Nanobody design against an Archangiaceae DUF7793 protein

The target was a DUF7793 domain-containing protein from Archangiaceae.

Target sequence: MEVRSQSIWRDGDGIIRAKMKPGIEIGLEDAREAVRAIAGLCEGIQRPVLVDMTALRAMDRAARVYFAGPETAQVESAAALIVSSPLTRAIGNFFMGLNKPLFPTRLFTSEAEALAWLKTFLR

Starting nanobody, numbered sequentially rather than by an antibody scheme: QVQLVETGGGLVQPGGSLRLSCTASGFLDRVPQMTWYRQAPGKQRELVAVIHLTADFSNYTDSVRGRFTISRDNTKNMVYLQMNSLKPEDTAVYYCNVPLNTSWGQGTQVTVSS

The two are predicted to dock like this:
């Protein structure tokens, strides 16, 4: 499914996939919309999420707080953040160190390694 | 739905300690996390602490960080909240729950009063 900031779907293993759209700055309402979409795809159970951040340009503080917070923690059992550049790695590291997500979160440069880690959170 | 039972609340002086216990009817070992919440009179229920049951991970809301410790005993299928250095603003009914479960237990009352 498509929301303003990203494409979001559930894959065949039950992992939620999110791909950031190019040129988007993510604000609070984008974060709320994304988490609502994830909740709809979870079908009543918490699921691991793979977030492809490689196209991301900016995410404001309110969005980061929301993504790290209790509403997101209801639907996400873990998050793997795919980063590819010094910019996206810096955003990811800032998110991890300052916002301190309420669920296991790790940065990856390899989708295969990210998926392997996320599978340990499947039921 | 999972049924939750909270115990261990009571009346305590400021600076005191309490240990809350949470048990769930059903398969706690298949649930990815357990969360403690609290609700003070006239306020919305708020997250206090979270522990992941399948990973080495726990976290806390800022107002309790350093004072409260969430833990689990896998042999007893129980989750605990150790509350130290209690303050009057910690007064609330405390609940535990699992993600996306809408069936709340009765909670356990914690009252911190001089």
């Amino acid at each position: 499914m498509e929301v303003r900031s990203q494409s979001i779907w559930r894959d065949g293993d039950g992992i939620i996939r999110a791909k950031m759209k190019p040129g988007i700055e993510i604000g609070l309402e984008d974060a709320r919309e994304a988490v609502r979409a994830i909740a709809g795809l979870c079908e009543g159970i918490q699921r691991p999420v793979l977030v492809d951040m490689t196209a991301l340009r900016a995410m404001d503080r309110a969005a980061r707080v929301y993504f790290a917070g209790p509403e997101t923690a209801q639907v996400e059992s873990a998050a793997a953040l795919i980063v590819s550049s010094p910019l996206t790695r810096a955003i990811g590291n800032f998110f991890m160190g300052l916002n301190k997500p309420l669920f296991p979160t790790r940065l990856f440069t390899s989708e295969a390694e990210a998926l392997a880690w996320l599978k340990t959170f499947l039921r | 739905q999972v049924q939750l039972v909270e115990t261990g609340g009571g009346l305590v002086q400021p600076g005191g300690s309490l240990r809350l216990s949470c048990t769930a009817s059903g398969f706690l070992d298949r649930v990815p996390q357990m969360t403690w919440y609290r609700q003070a009179p006239g306020k919305q229920r708020e997250l206090v602490a979270v522990i992941h049951l399948t990973a080495d991970f726990s976290n806390y809301t800022d107002s309790v960080r350093g004072r409260f410790t969430i833990s689990r005993d896998n042999t007893k299928n129980m989750v605990y909240l150790q509350m130290n250095s209690l303050k009057p603003e910690d007064t609330a009914v405390y609940y535990c729950n699992v993600p996306l479960n809408t069936s709340w237990g009765q909670g356990t009352q914690v009252t911190v009063s001089s």

All structures and binding effects described here were predicted by computation, not measured in a laboratory.

Round 1 tested P32T+A55W+N59E, a variant dropped for far worse predicted binding. In the starting nanobody, P32 had rested against target Q46, A55 had grazed target F121, and N59 had hydrogen-bonded to the backbone of target K100 and P101. Glutamate cannot donate such bonds, but the variant had no reliable pose from which to assign blame.

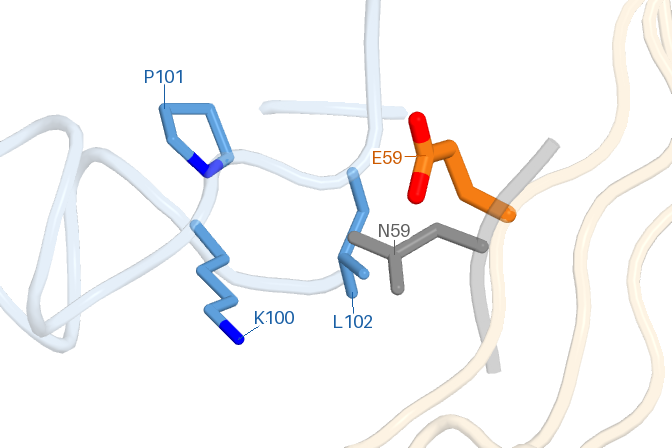
N59E near target K100, P101 and L102, with the old side chain gray, the new one orange and target residues blue. Only one of the repeated predictions is pictured each time, with dashes for its possible hydrogen bonds; the discussion ignores those that don't recur across predictions.

In round 2, P32G+F57L severely compromised predicted affinity. Binder F57, in CDR2, had lain across target L102, F103 and P104. Leucine offers less surface and glycine could make CDR1 floppier, although no convincing complex emerged to support either explanation.

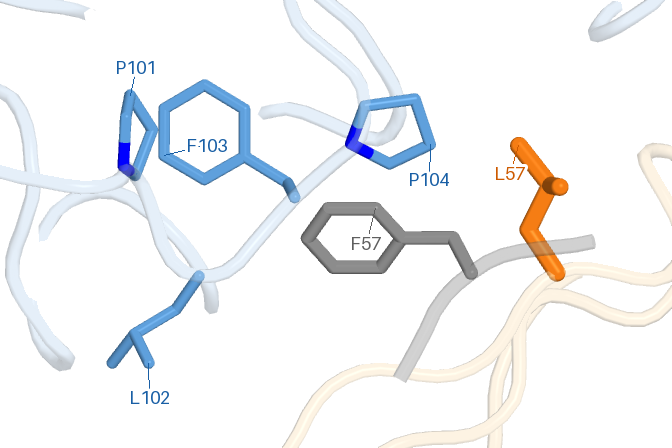
F57L beside target L102, F103 and P104.

Engineered into the incumbent, still the starting design, Q33Y+F57H greatly loosened predicted binding in round 3. It replaced the glutamine that hydrogen-bonded to target Q46 and swapped the ring covering target L102 to P104 for a more polar one. Either could have hurt, and the variant could not be placed with confidence.

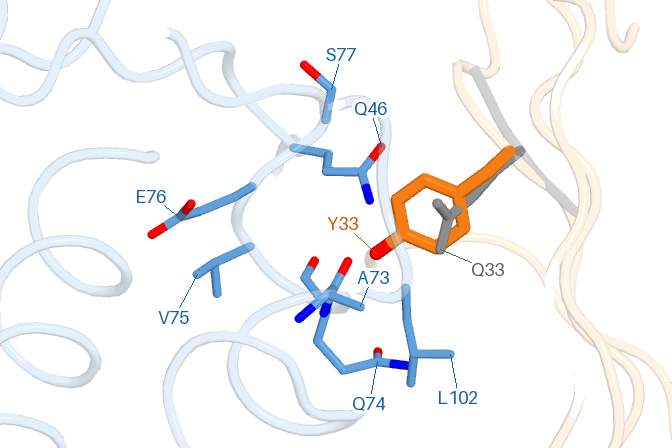
Q33Y laid onto the earlier design's pose, near target Q46, Q74 and S77.

The V50L+A55I+N59F variant of round 4 was predicted to bind far worse and was discarded. All three CDR2 side chains grew, at positions facing target L102, F121 and the K100 and P101 backbone. Crowding was plausible, but there was no dependable pose to show it.

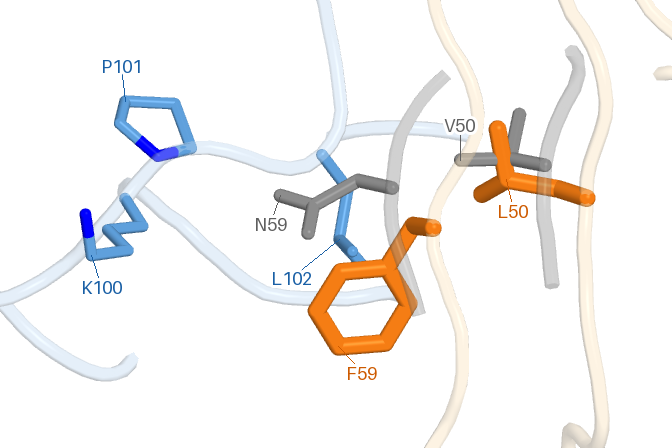
N59F and V50L near target K100, P101 and L102.

In round 5, H52Q+T54Y+V98I greatly boosted predicted affinity and was carried forward. In CDR2, Q52 kept the histidine's contact with target P104 and added a hydrogen bond to the backbone of target S77. Binder Y54 lay against target R123, whereas threonine had made no steady contact. A flexible amide suits exposed backbone, and an aromatic ring suits arginine's flat guanidinium group. Binder position 98 had no steady partner before or after, though no mutation was tested alone. Binder N59 also traded its backbone bond with target K100 for one with target N99.

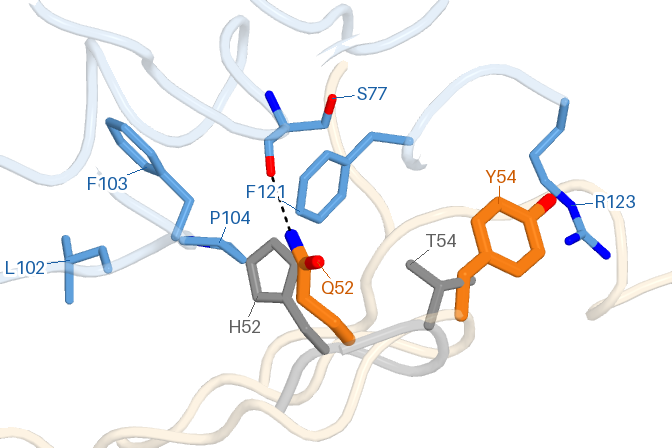
H52Q and T54Y with target S77, P104 and R123.

Introduced into this incumbent in round 6, D29N+Y54N sharply loosened modelled binding. Binder N54 only brushed target F121 instead of covering R123, and position 29 lost its faint contact with that arginine. The bond from binder Q52 to target S77 also disappeared, so much of what round 5 had added was undone.

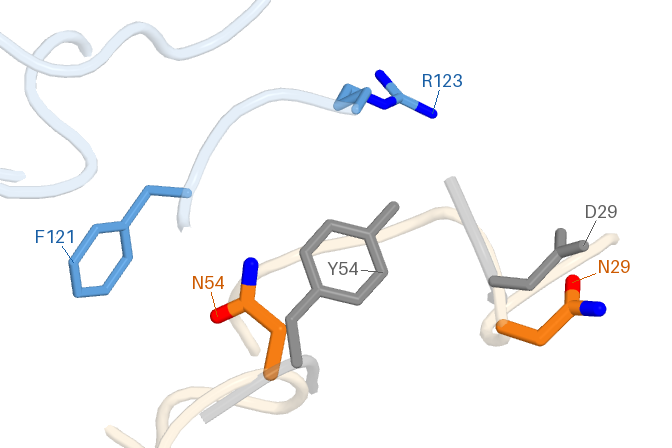
Y54N and D29N near target F121 and R123.

Round 7's Q33A+N59F+L100M variant was dropped, with far weaker predicted binding and no trustworthy pose. Binder Q33 had leaned on target Q46, N59 had bonded to target backbone, and CDR3 residue L100 had met target G44, I45 and Q74. N59F had now appeared in two heavy losses, both times in company.

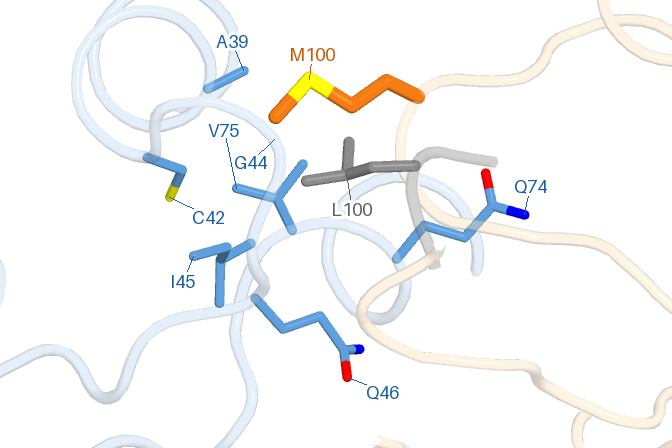
L100M among target G44, I45 and Q74.

In round 8, P32N+L100F raised predicted affinity and gave a new incumbent. Binder F100 kept target G44 and I45 and reached C42 and V75, while giving up leucine's packing and backbone bond with target Q74. The larger ring appeared to fill this mostly nonpolar patch better. In CDR1, N32 exchanged proline's contacts with target Q46 and S77 for a hydrogen bond to target R123. New bonds also joined the binder's V31 backbone to target R123 and binder Q33 to target Q46.

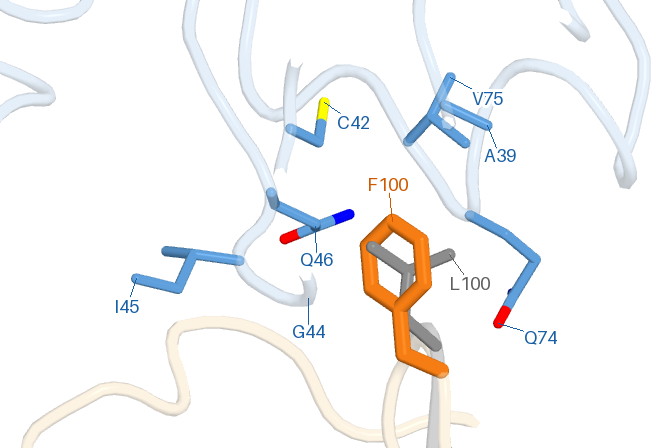
L100F among target C42, G44, I45 and V75.

Built into the incumbent in round 9, Y54F+N59L greatly weakened predicted binding. The mutations removed the hydroxyl from the ring on target R123 and the amide that bonded to the backbone of target N99 and P101. Without a credible pose, the cause remained open.

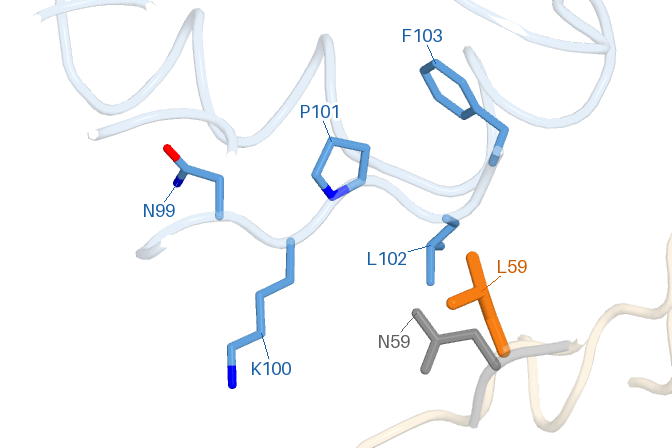
N59L near target N99, K100 and P101.

The D29Y+F100S variant in round 10 was computed to bind far worse and was set aside. The backbone of binder D29 had bonded to target R123, and serine could hardly replace a ring spanning target C42, G44, I45 and V75. Lost nonpolar contact was a reasonable guess, though the variant's placement was uncertain.

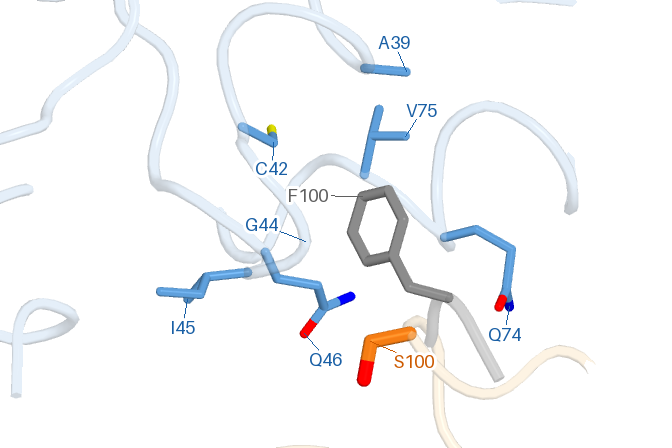
F100S laid onto the earlier design's pose, near target C42, I45 and V75.

In round 11, D29N+Y54R badly compromised predicted affinity. Binder R54 still touched target R123, but CDR1 lost its hydrogen bonds to that residue from positions 29, 31 and 32, along with Q33's bond to target Q46. Removing a negative charge and adding a positive one beside an arginine may have unsettled the network.

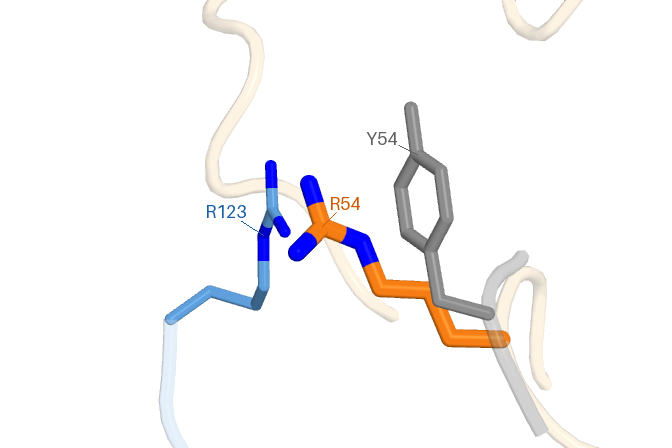
Y54R beside target R123.

Placed in the incumbent in round 12, D29I+T35I loosened predicted binding by a wide margin. Binder position 35 only skimmed target Q74 before and after, whereas positions 29 and 32 both lost their bonds to target R123. Every replacement of D29 had accompanied a large loss, suggesting a role for its charge, although none was isolated.

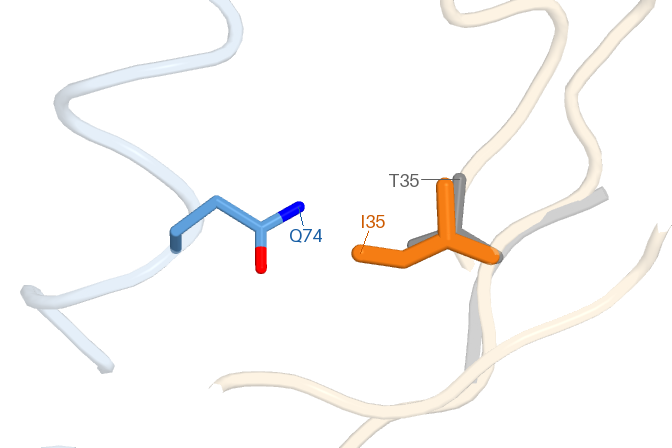
T35I beside target Q74.

Round 13's Q33S+V50I variant was a keeper, predicted to bind better. Binder S33 hydrogen-bonded to target Q46 through both backbone and side chain, where glutamine had used only its side chain. Binder I50 settled against target L102, which valine had scarcely reached in the previous incumbent. The shorter serine may have let CDR1 approach more closely while isoleucine's extra carbon filled a gap.

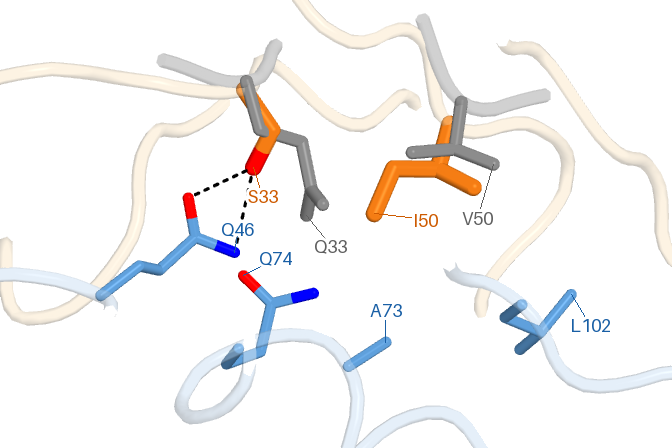
Q33S and V50I with target Q46 and L102.

In round 14, F57Y+F100L cut predicted affinity steeply. Binder Y57 gained hydrogen bonds to the backbone of target P101 and F103 but left L102. Binder L100 recovered target Q74 at the expense of C42 and V75. Bonds from binder S33 to target Q46 and binder T35 to target Q74 also vanished. The new polar contacts apparently could not repay these losses.

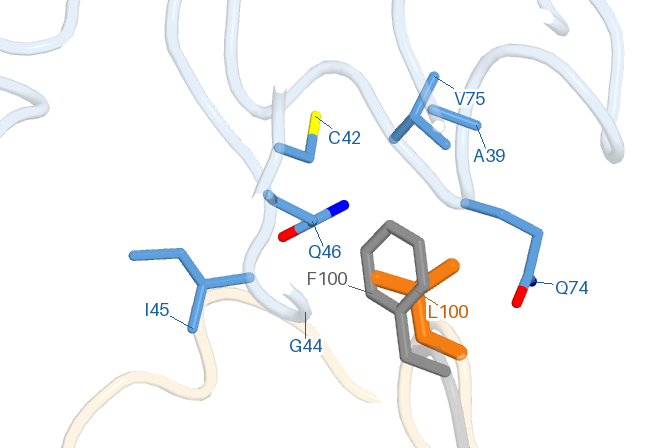
F100L among target C42, I45, Q74 and V75.

Engineered into the incumbent in round 15, N59A+I98F roughly preserved predicted binding and was not adopted. Binder A59 kept contact with target L102 without asparagine's bonds to the target backbone, and F98, like isoleucine, merely grazed target Q74. Those bonds therefore looked dispensable here, unless F98 compensated. Earlier losses involving binder position 59 may instead have reflected bulk or the accompanying mutations.

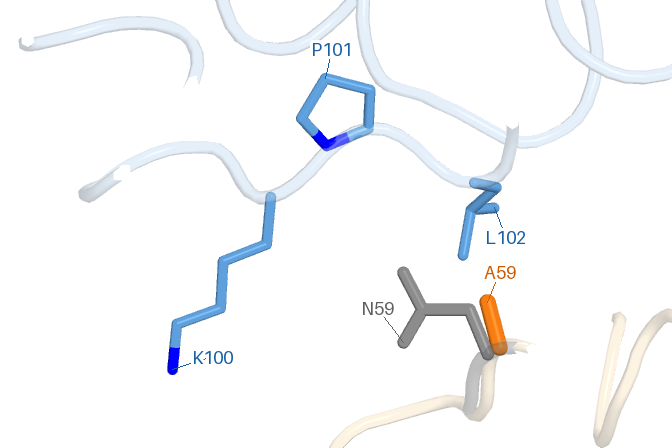
N59A near target K100, P101 and L102.

The S33A+Y54H+N59T variant of round 16 was rejected for far worse predicted binding. Binder H54 still lay on target R123, and T59 retained target L102 without the backbone bonds, much as alanine had. Binder A33, however, lost both bonds to target Q46, making it a likely contributor.

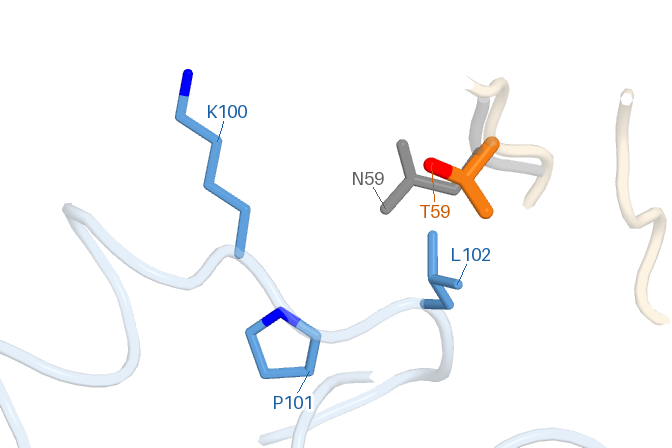
N59T near target K100, P101 and L102.

In round 17, V31Y+S33R+F57Y severely reduced predicted affinity and left no reliable pose. Two bulky residues entered CDR1, where valine had brushed target R123 and serine had bonded to target Q46, so crowding was possible. The added hydroxyl may also have suited target L102 to P104 poorly.

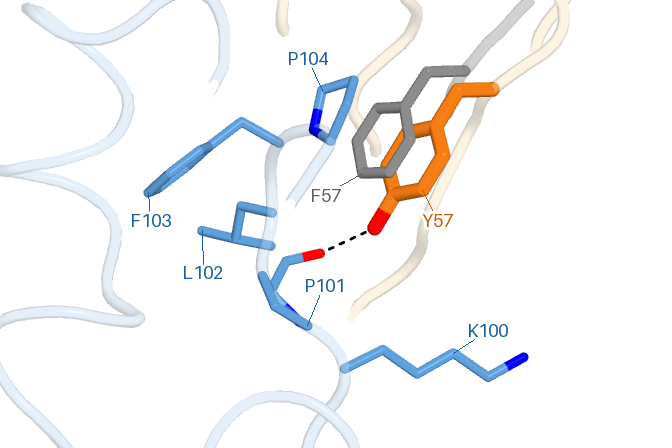
F57Y beside target L102, F103 and P104.

Added to the incumbent in round 18, M34F+I50V+Y54T loosened predicted binding, though less drastically than the other losses. Binder position 34 had no steady target contact either way, and the smaller V50 and T54 still met target L102 and R123. Binder S33 lost its backbone bond to target Q46, but the contacts otherwise explained little.

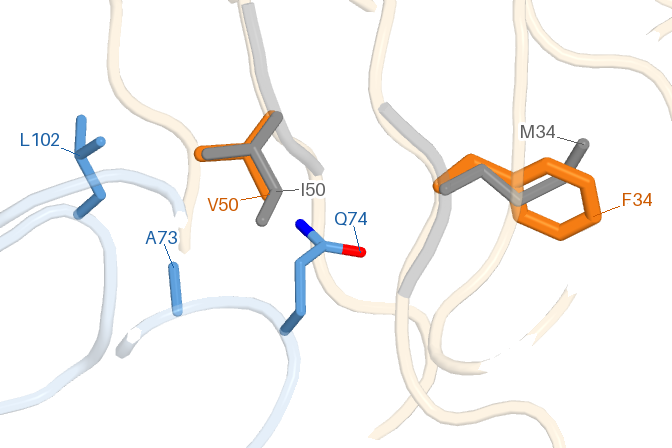
I50V and M34F with target A73, Q74 and L102.

The best design was the round 13 incumbent, which carried P32N+Q33S+V50I+H52Q+T54Y+V98I+L100F. It was predicted to bind far better than the start, with a confidently modelled interface.

Final sequence: QVQLVETGGGLVQPGGSLRLSCTASGFLDRVNSMTWYRQAPGKQRELVAIIQLYADFSNYTDSVRGRFTISRDNTKNMVYLQMNSLKPEDTAVYYCNIPFNTSWGQGTQVTVSS

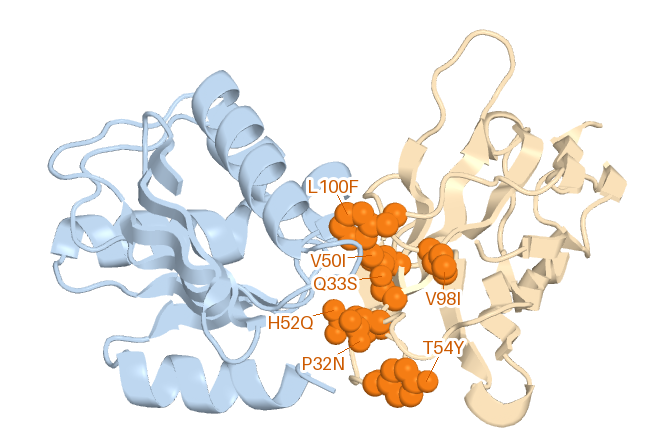
The final complex, with the target pale blue, the binder pale orange and side chains that differ from the start as orange spheres.

Although mutations were always tested in groups, the predictions favored nonpolar side chains at two target patches. Binder F100 covered target C42, G44, I45 and V75, while binder F57 covered target L102 to P104, helped at L102 by binder I50 and framework L47. Around these they favored polar partners: binder S33 and N32 for target Q46, binder Q52 for the target S77 backbone, and binder T35 and Y37 for target Q74. Target R123 was best served by a tyrosine at binder position 54 and hydrogen bonds from binder D29 and N32.

The predictions disfavored variants that shrank binder F100, replaced F57, D29 or Y54, put bulk or alanine at position 33, or added positive charge beside target R123. At binder position 59 they tolerated asparagine or alanine, while every variant with glutamate, leucine, phenylalanine or threonine there fared far worse.